Changing a minibinder against a xylose isomerase domain-containing protein

The target was a xylose isomerase domain-containing protein from Enterobacteriaceae, and the sequence used may represent just one of its domains. The binder was a miniprotein of 66 residues.

Target sequence: MVVTAAYGAEQVRQAGGQRAMLPVIAGAGADGVEIRRELFSSEELLALPALGESIELLGLLACYSAPAALFMPDGTLNPDLTRYLSEASTLNALWLKVSLGHFRDAQPLDALRSLLNASGMALVVENDQTDCGQLAPMQRFQAACREMALPSR

Starting binder: RKLILAFQLSFDANEDFEKRAEEFQELLDDIKEYVDPDNLSVETSVYLDEDGNEIIAFTIFVYKNN

The two are predicted to dock like this:
Amino acid sequence: MVVTAAYGAEQVRQAGGQRAMLPVIAGAGADGVEIRRELFSSEELLALPALGESIELLGLLACYSAPAALFMPDGTLNPDLTRYLSEASTLNALWLKVSLGHFRDAQPLDALRSLLNASGMALVVENDQTDCGQLAPMQRFQAACREMALPSR
Amino acid sequence: RKLILAFQLSFDANEDFEKRAEEFQELLDDIKEYVDPDNLSVETSVYLDEDGNEIIAFTIFVYKNN
Repeated sequence: MVVTAAYGAEQVRQAGGQRAMLPVIAGAGADGVEIRRELFSSEELLALPALGESIELLGLLACYSAPAALFMPDGTLNPDLTRYLSEASTLNALWLKVSLGHFRDAQPLDALRSLLNASGMALVVENDQTDCGQLAPMQRFQAACREMALPSR
Repeated sequence: RKLILAFQLSFDANEDFEKRAEEFQELLDDIKEYVDPDNLSVETSVYLDEDGNEIIAFTIFVYKNN
């Protein structure tokens, strides 16, 4: 089991950014850090390569999360996904994490497969924590992935 | 082997753990029907959200063969 640390907005703000948290995380003995896109300042977002280098130099694994849904309210794939995958790659992250969103059917899954294959980045899809019945949408998404052979060679 | 996709179910630690674990097992059982055990990994993790609430996360990692 890999132990990763993820910190809240107040802790990050008090430290002066997510980069400033890294020595504390490494000193506490964590195996990795989850970088949260919503906690970036505008300046930090422009300096992702430097952040990625700092994580690597401290011997930490990186994971990247965005406060974004994979599927938009109309059921289409999030148009910013390519950007988030690129940011995750710049950070040398093990995966990009997003919420499921409004999954409707398998139509967008070919495009999703193409994006994941092109980036080489793994995707973690979490439930929408605010929804009752969180299981059912995830089950439908999983079933559609199976039908489309989304985890594919 | 290479990680491609993972499915994560998370919930506040104050929620009914048994109910959430049953839901996770149901999802896991569905995935086990078509994913080779050597390409499947399950992890339980705990973290604090922005408000300091304890969140439990169950994750199913799916890998592809090299």

The site centred on a target strand, L123 to E126, and the neighbouring helix that carries M138, Q139, F141, Q142, C145 and R146. The binder's first strand paired with the target strand through backbone hydrogen bonds, while its helix lay against the target helix. All structures and binding outcomes here are computer predictions, not measurements. Each step altered the current lead, initially the starting binder, and was compared with it.

1. D30Q, in the binder's helix, was predicted to leave binding about the same. Aspartate had hydrogen bonded to target Q139. The longer glutamine kept that bond, packed against Q139 and also bonded to target Q142. These extra contacts brought no clear benefit, and the change was not kept.

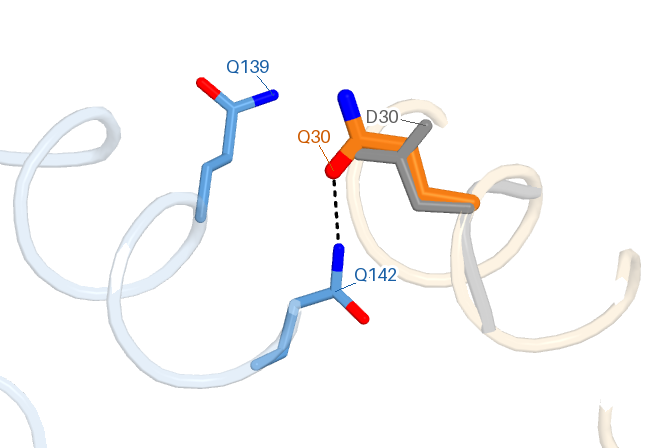
D30Q beside target Q139 and Q142, with the old side chain in gray, the new one in orange and target residues in blue. The close-ups each come from a single predicted structure, whose polar contacts are dashed; the discussion ignores those that don't recur across predictions.

2. L3F and L5S, both in the binder's first strand, were predicted to weaken binding greatly. L3 had rested on target W95 and A122, and L5 on target L123 and C145. The variant could not be placed reliably on the target, so its contacts were unknown. Added bulk at position 3 or a small polar group at position 5 could have spoiled the hydrophobic fit. Both were discarded.

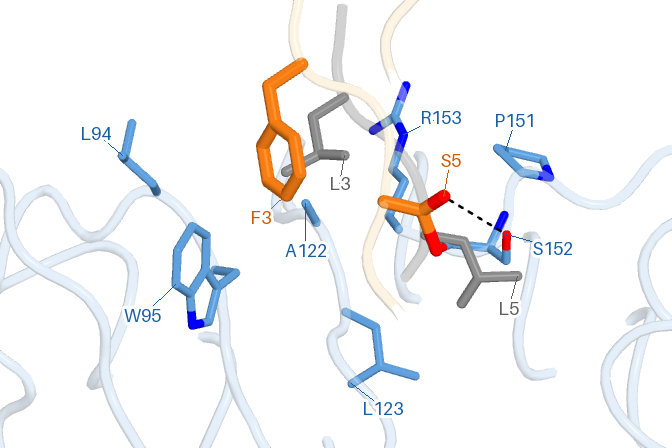
L3F and L5S with target residues including W95, A122, L123 and P151.

3. K2G with Q8H, in the same strand, weakened predicted binding. Glycine lost the lysine's faint contact with target G120, while histidine preserved the glutamine's backbone bonds to target V125 and N127 and its packing on E126. The contacts gave no clear explanation, although glycine's flexibility can destabilize a strand. Neither change was kept.

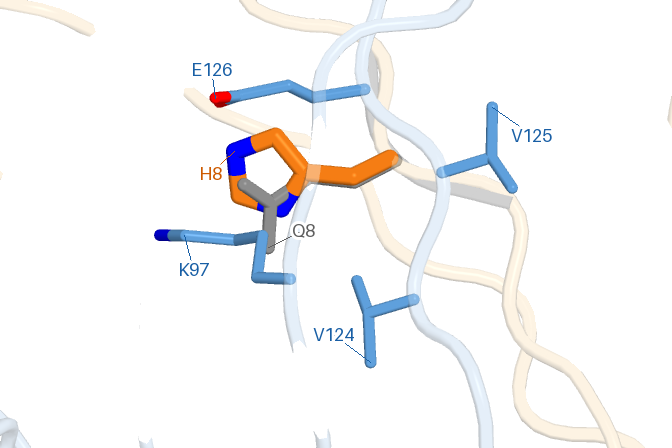
Q8H with target K97, V124, V125 and E126.

4. R20K, in the binder's helix, made no appreciable difference to predicted binding. Arginine and lysine both only grazed target Q134, and the positive charge was conserved. The current lead stayed in place.

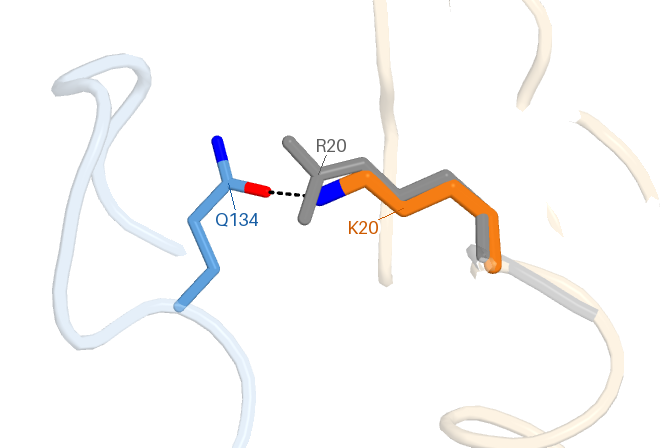
R20K near target Q134.

5. The first-strand pair L5V and S10T was predicted to weaken binding. Leucine had packed on target L123 and C145, but the shorter valine only brushed L123, and binder V62 lost its contact with target P151. Threonine retained the serine's hydrogen bonds to target N127 and Q129. Lost packing was thus the likelier cause, though the changes were not tested separately. Both were dropped.

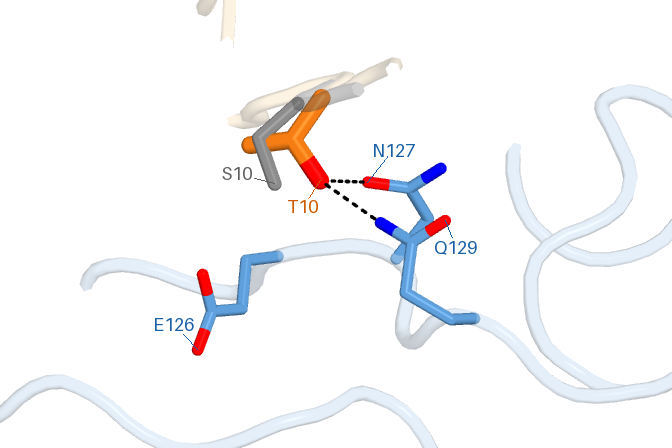
S10T with target E126, N127 and Q129.

6. F7M, also in the first strand, produced a large weakening of predicted binding. Methionine touched the same target residues as phenylalanine, M138, F141 and Q142, although binder L27 lost its packing on M138. A broad, rigid ring probably filled this space better than a thin, flexible chain: touching the same neighbours need not mean fitting equally well. Phenylalanine was retained.

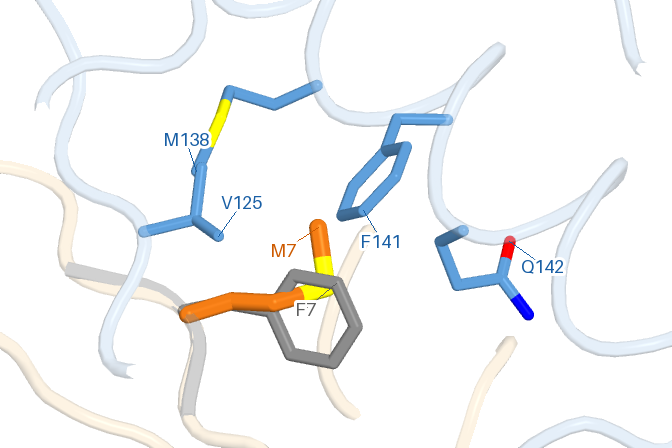
F7M among target V125, M138, F141 and Q142.

7. Combining L5F in the first strand with D30P in the helix was predicted to weaken binding severely. The new ring reached beyond the leucine's partners, target L123 and C145, to L116, V125, F141 and L150. However, binder F7 lost contact with target M138, and binder V62 with target P151. Proline gave up the aspartate's bond to target Q139 and only skimmed Q142 and R146. Crowding by the ring or distortion of the helix by proline could each have been responsible, and the pair was rejected.

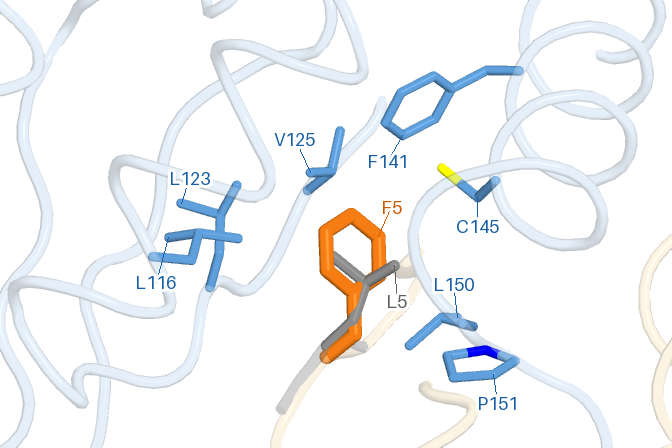
L5F with target residues including L116, L123, F141 and C145.

8. With L9Y in the first strand and E23K in the helix, predicted binding was essentially unchanged. Tyrosine kept the leucine's packing on target M138, lost that on N127 and hydrogen bonded to Q142. Position 23 traded packing on target L135 for a bond to Q139. Meanwhile binder E33 lost its salt bridge to target R146, and binder Y34 its bond to target Q142. Gains and losses may have cancelled, and neither change was adopted.

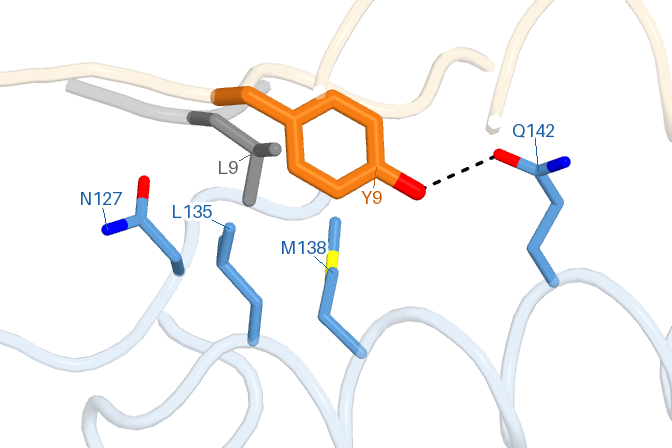
L9Y with target N127, L135, M138 and Q142.

9. L9M in the first strand and R20T in the helix together weakened predicted binding. Leucine had packed on target N127 and M138, whereas methionine scarcely reached N127. Threonine lost the arginine's marginal contact with target Q134. Since the tolerated tyrosine in step 8 had kept M138, losing that packing was a plausible cause, but R20T could not be excluded. Both were set aside.

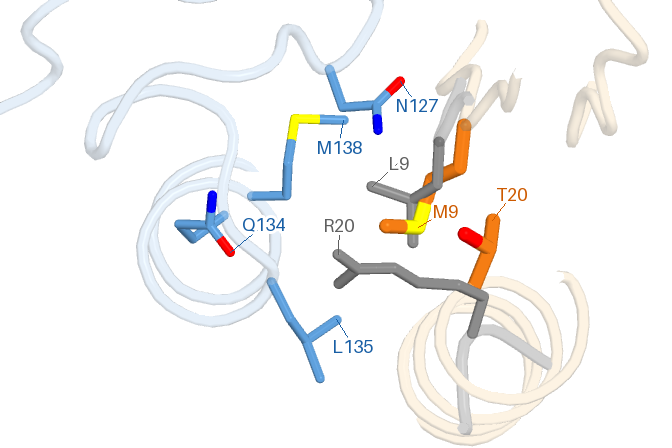
L9M and R20T with target N127, Q134, L135 and M138.

10. K2H, at the start of the first strand, was predicted to have little effect on binding. The lysine's light touch on target G120 disappeared, which suggested that it had contributed little. The current lead was unchanged.

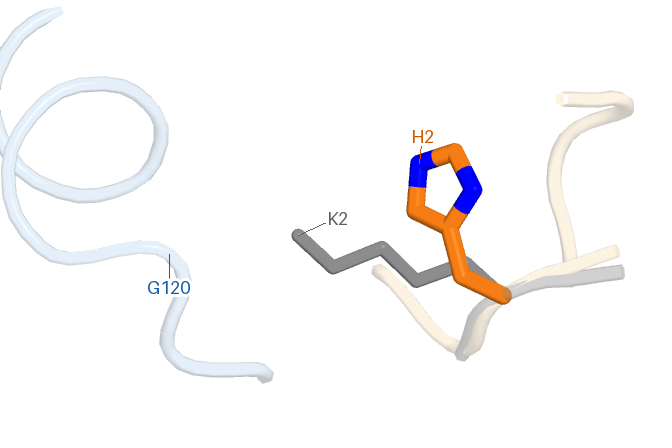
K2H near target G120.

11. Y34W, in the binder's helix, was predicted to strengthen binding. Tyrosine had hydrogen bonded to target Q142 and packed on Q142 and R146. Tryptophan still bonded to Q142 and packed on R146, but its packing now took in target C145 and P151 in place of Q142. The larger ring probably covered more nonpolar surface while still offering a hydrogen bond donor. This design became the current lead.

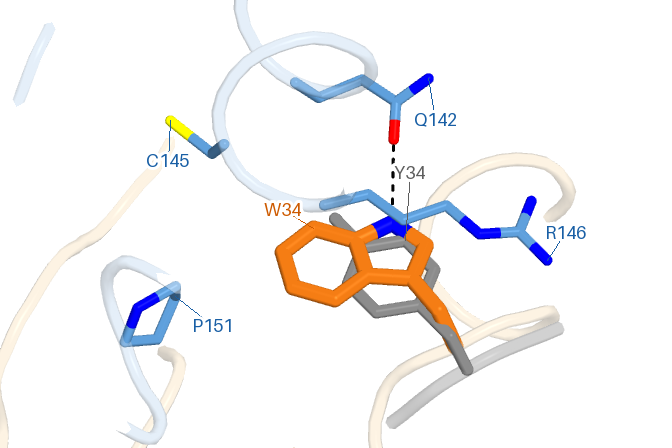
Y34W with target Q142, C145, R146 and P151.

12. K2N, in the first strand, weakened predicted binding. Asparagine lost the faint contact with target G120, but so had histidine without penalty, so that loss did not explain the result. Asparagine, like glycine, tends to suit strands poorly, which might have mattered. Lysine stayed.

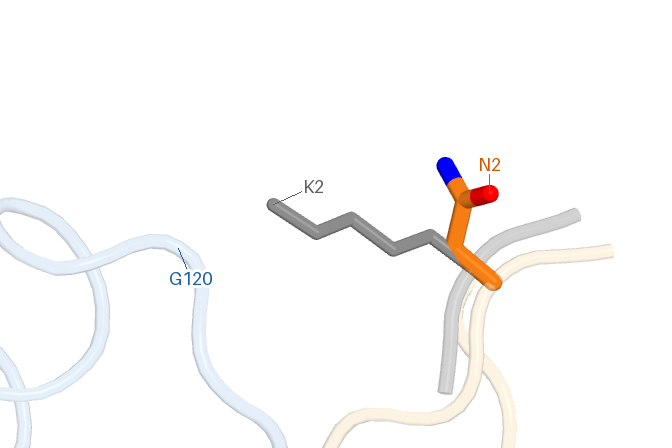
K2N near target G120.

13. E50D in a binder loop and K64Q in the third strand together strengthened predicted binding. Glutamate had sat close to the like charge of target E38, whereas the shorter aspartate formed a salt bridge with target R36. Lysine had hardly met target P151, but glutamine packed on it and hydrogen bonded to the backbone and side chain of target S152. Binder W34 also gained packing on target L150. Better charge pairing, the new bonds or both could have accounted for the gain. The pair joined W34 in the current lead.

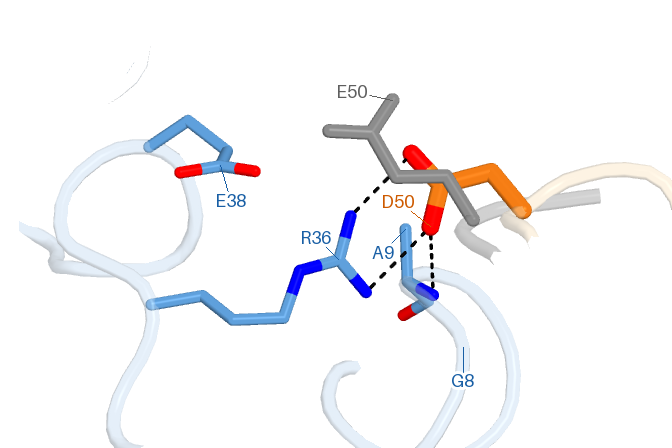
E50D with target G8, A9, R36 and E38.

14. Predicted binding held roughly steady with Q8F in the first strand. Phenylalanine kept the backbone bonds to target V125 and N127 and the packing on E126. It added contact with target V124, while binder F7 lost contact with target C145. Strand pairing depends on main-chain atoms, which may explain why so different a side chain was tolerated. The change was not taken forward.

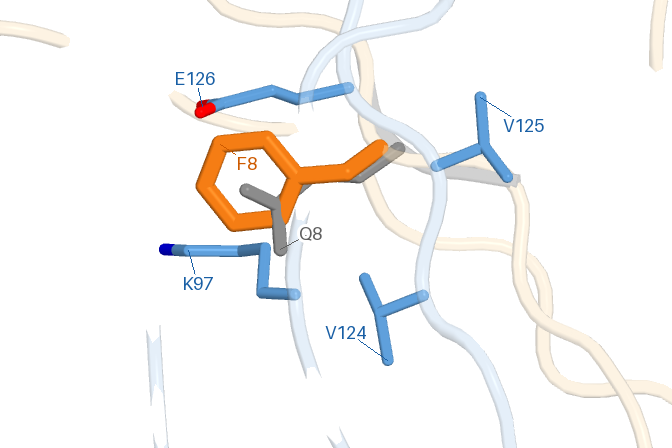
Q8F with target K97, V124, V125 and E126.

15. E43K and Y63D, in the binder's second and third strands, were predicted to weaken binding. The original residues had lightly touched target M1 and P151, respectively, and neither replacement held a steady contact. Binder I4 and W34 also lost their packing on target P151, while binder L3 shifted from target A122 towards L116 and P151. This rearrangement may have been the cost, though it could not be assigned to either change. Both were dropped.

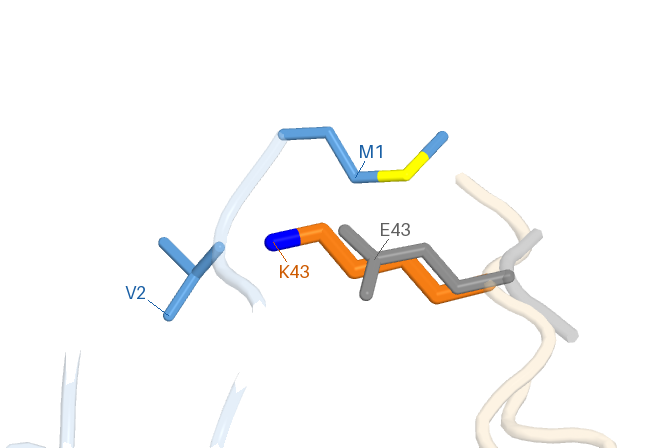
E43K near target M1 and V2.

16. D30T, in the helix, left predicted binding much as it was. Aspartate had bonded to target Q139 and packed on Q142, whereas threonine bonded to both and packed on Q139. As in step 1, another polar residue served about equally well, and aspartate remained.

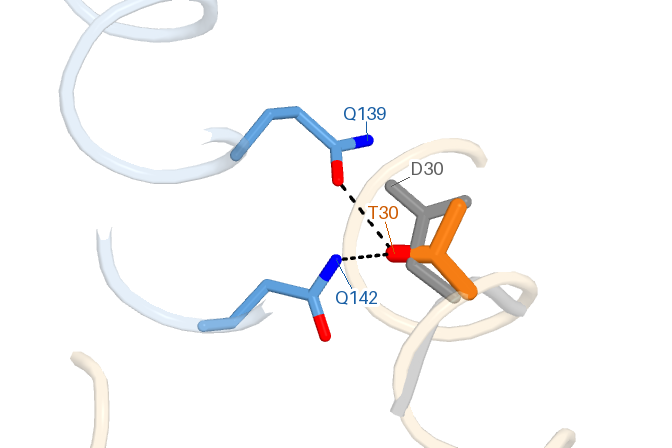
D30T beside target Q139 and Q142.

17. L5R with F7T, both in the first strand, sharply weakened predicted binding. L5 had packed on target L123, and F7 on target M138, F141, Q142 and C145. No dependable bound arrangement emerged for the variant. Putting a charge into a hydrophobic patch and removing the neighbouring ring were both likely to be costly. Neither was kept.

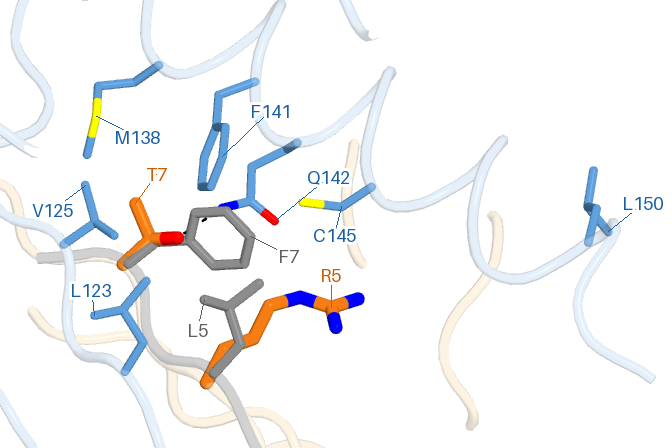
L5R and F7T with target residues including L123, M138, F141 and C145.

18. E33D, in the helix, was predicted neither to strengthen nor to weaken binding appreciably. The shorter acid preserved the salt bridge with target R146, although binder W34 lost contact with target L150. Either acid seemed adequate, and the current lead kept glutamate.

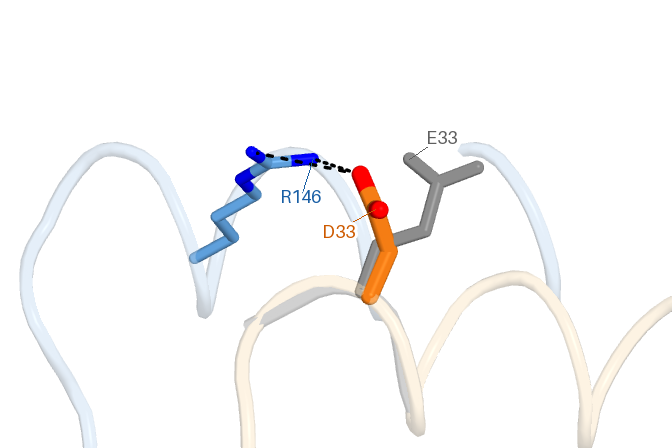
E33D beside target R146.

The best design overall came from step 13 and carried Y34W, E50D and K64Q. It was predicted to bind more strongly than the starting binder, and its interface was modelled with confidence.

Final binder: RKLILAFQLSFDANEDFEKRAEEFQELLDDIKEWVDPDNLSVETSVYLDDDGNEIIAFTIFVYQNN

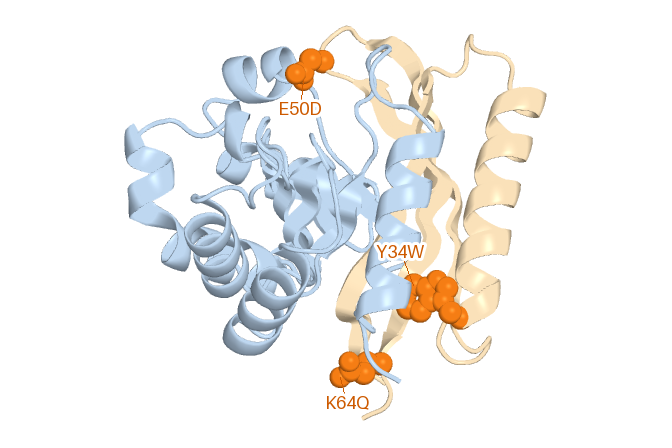
The final complex, with the target in pale blue, the binder in pale orange and side chains that differ from the start as orange spheres.

For this target, the predictions favored a binder strand paired through the backbones of I4, A6, Q8 and S10 with target L123, V125 and N127, and flanked by well-fitted hydrophobic side chains. The clearest preference was phenylalanine at binder position 7, against target M138, F141 and Q142. Leucine at position 5 and a residue at 9 that reached target M138 also appeared useful, though both were only varied alongside other changes.

In the binder's helix, the predictions favored tryptophan at position 34, covering target C145, R146, L150 and P151. Position 30 accepted several polar residues facing target Q139, and position 33 either acid facing target R146. At the edges, aspartate at 50 near target R36 and glutamine at 64 near target S152 were favored as a pair. The predictions argued against methionine at binder position 7 and asparagine at 2 and, less directly, against smaller, bulkier or charged residues at 5, proline at 30, and changes that loosened packing on target M138 or P151.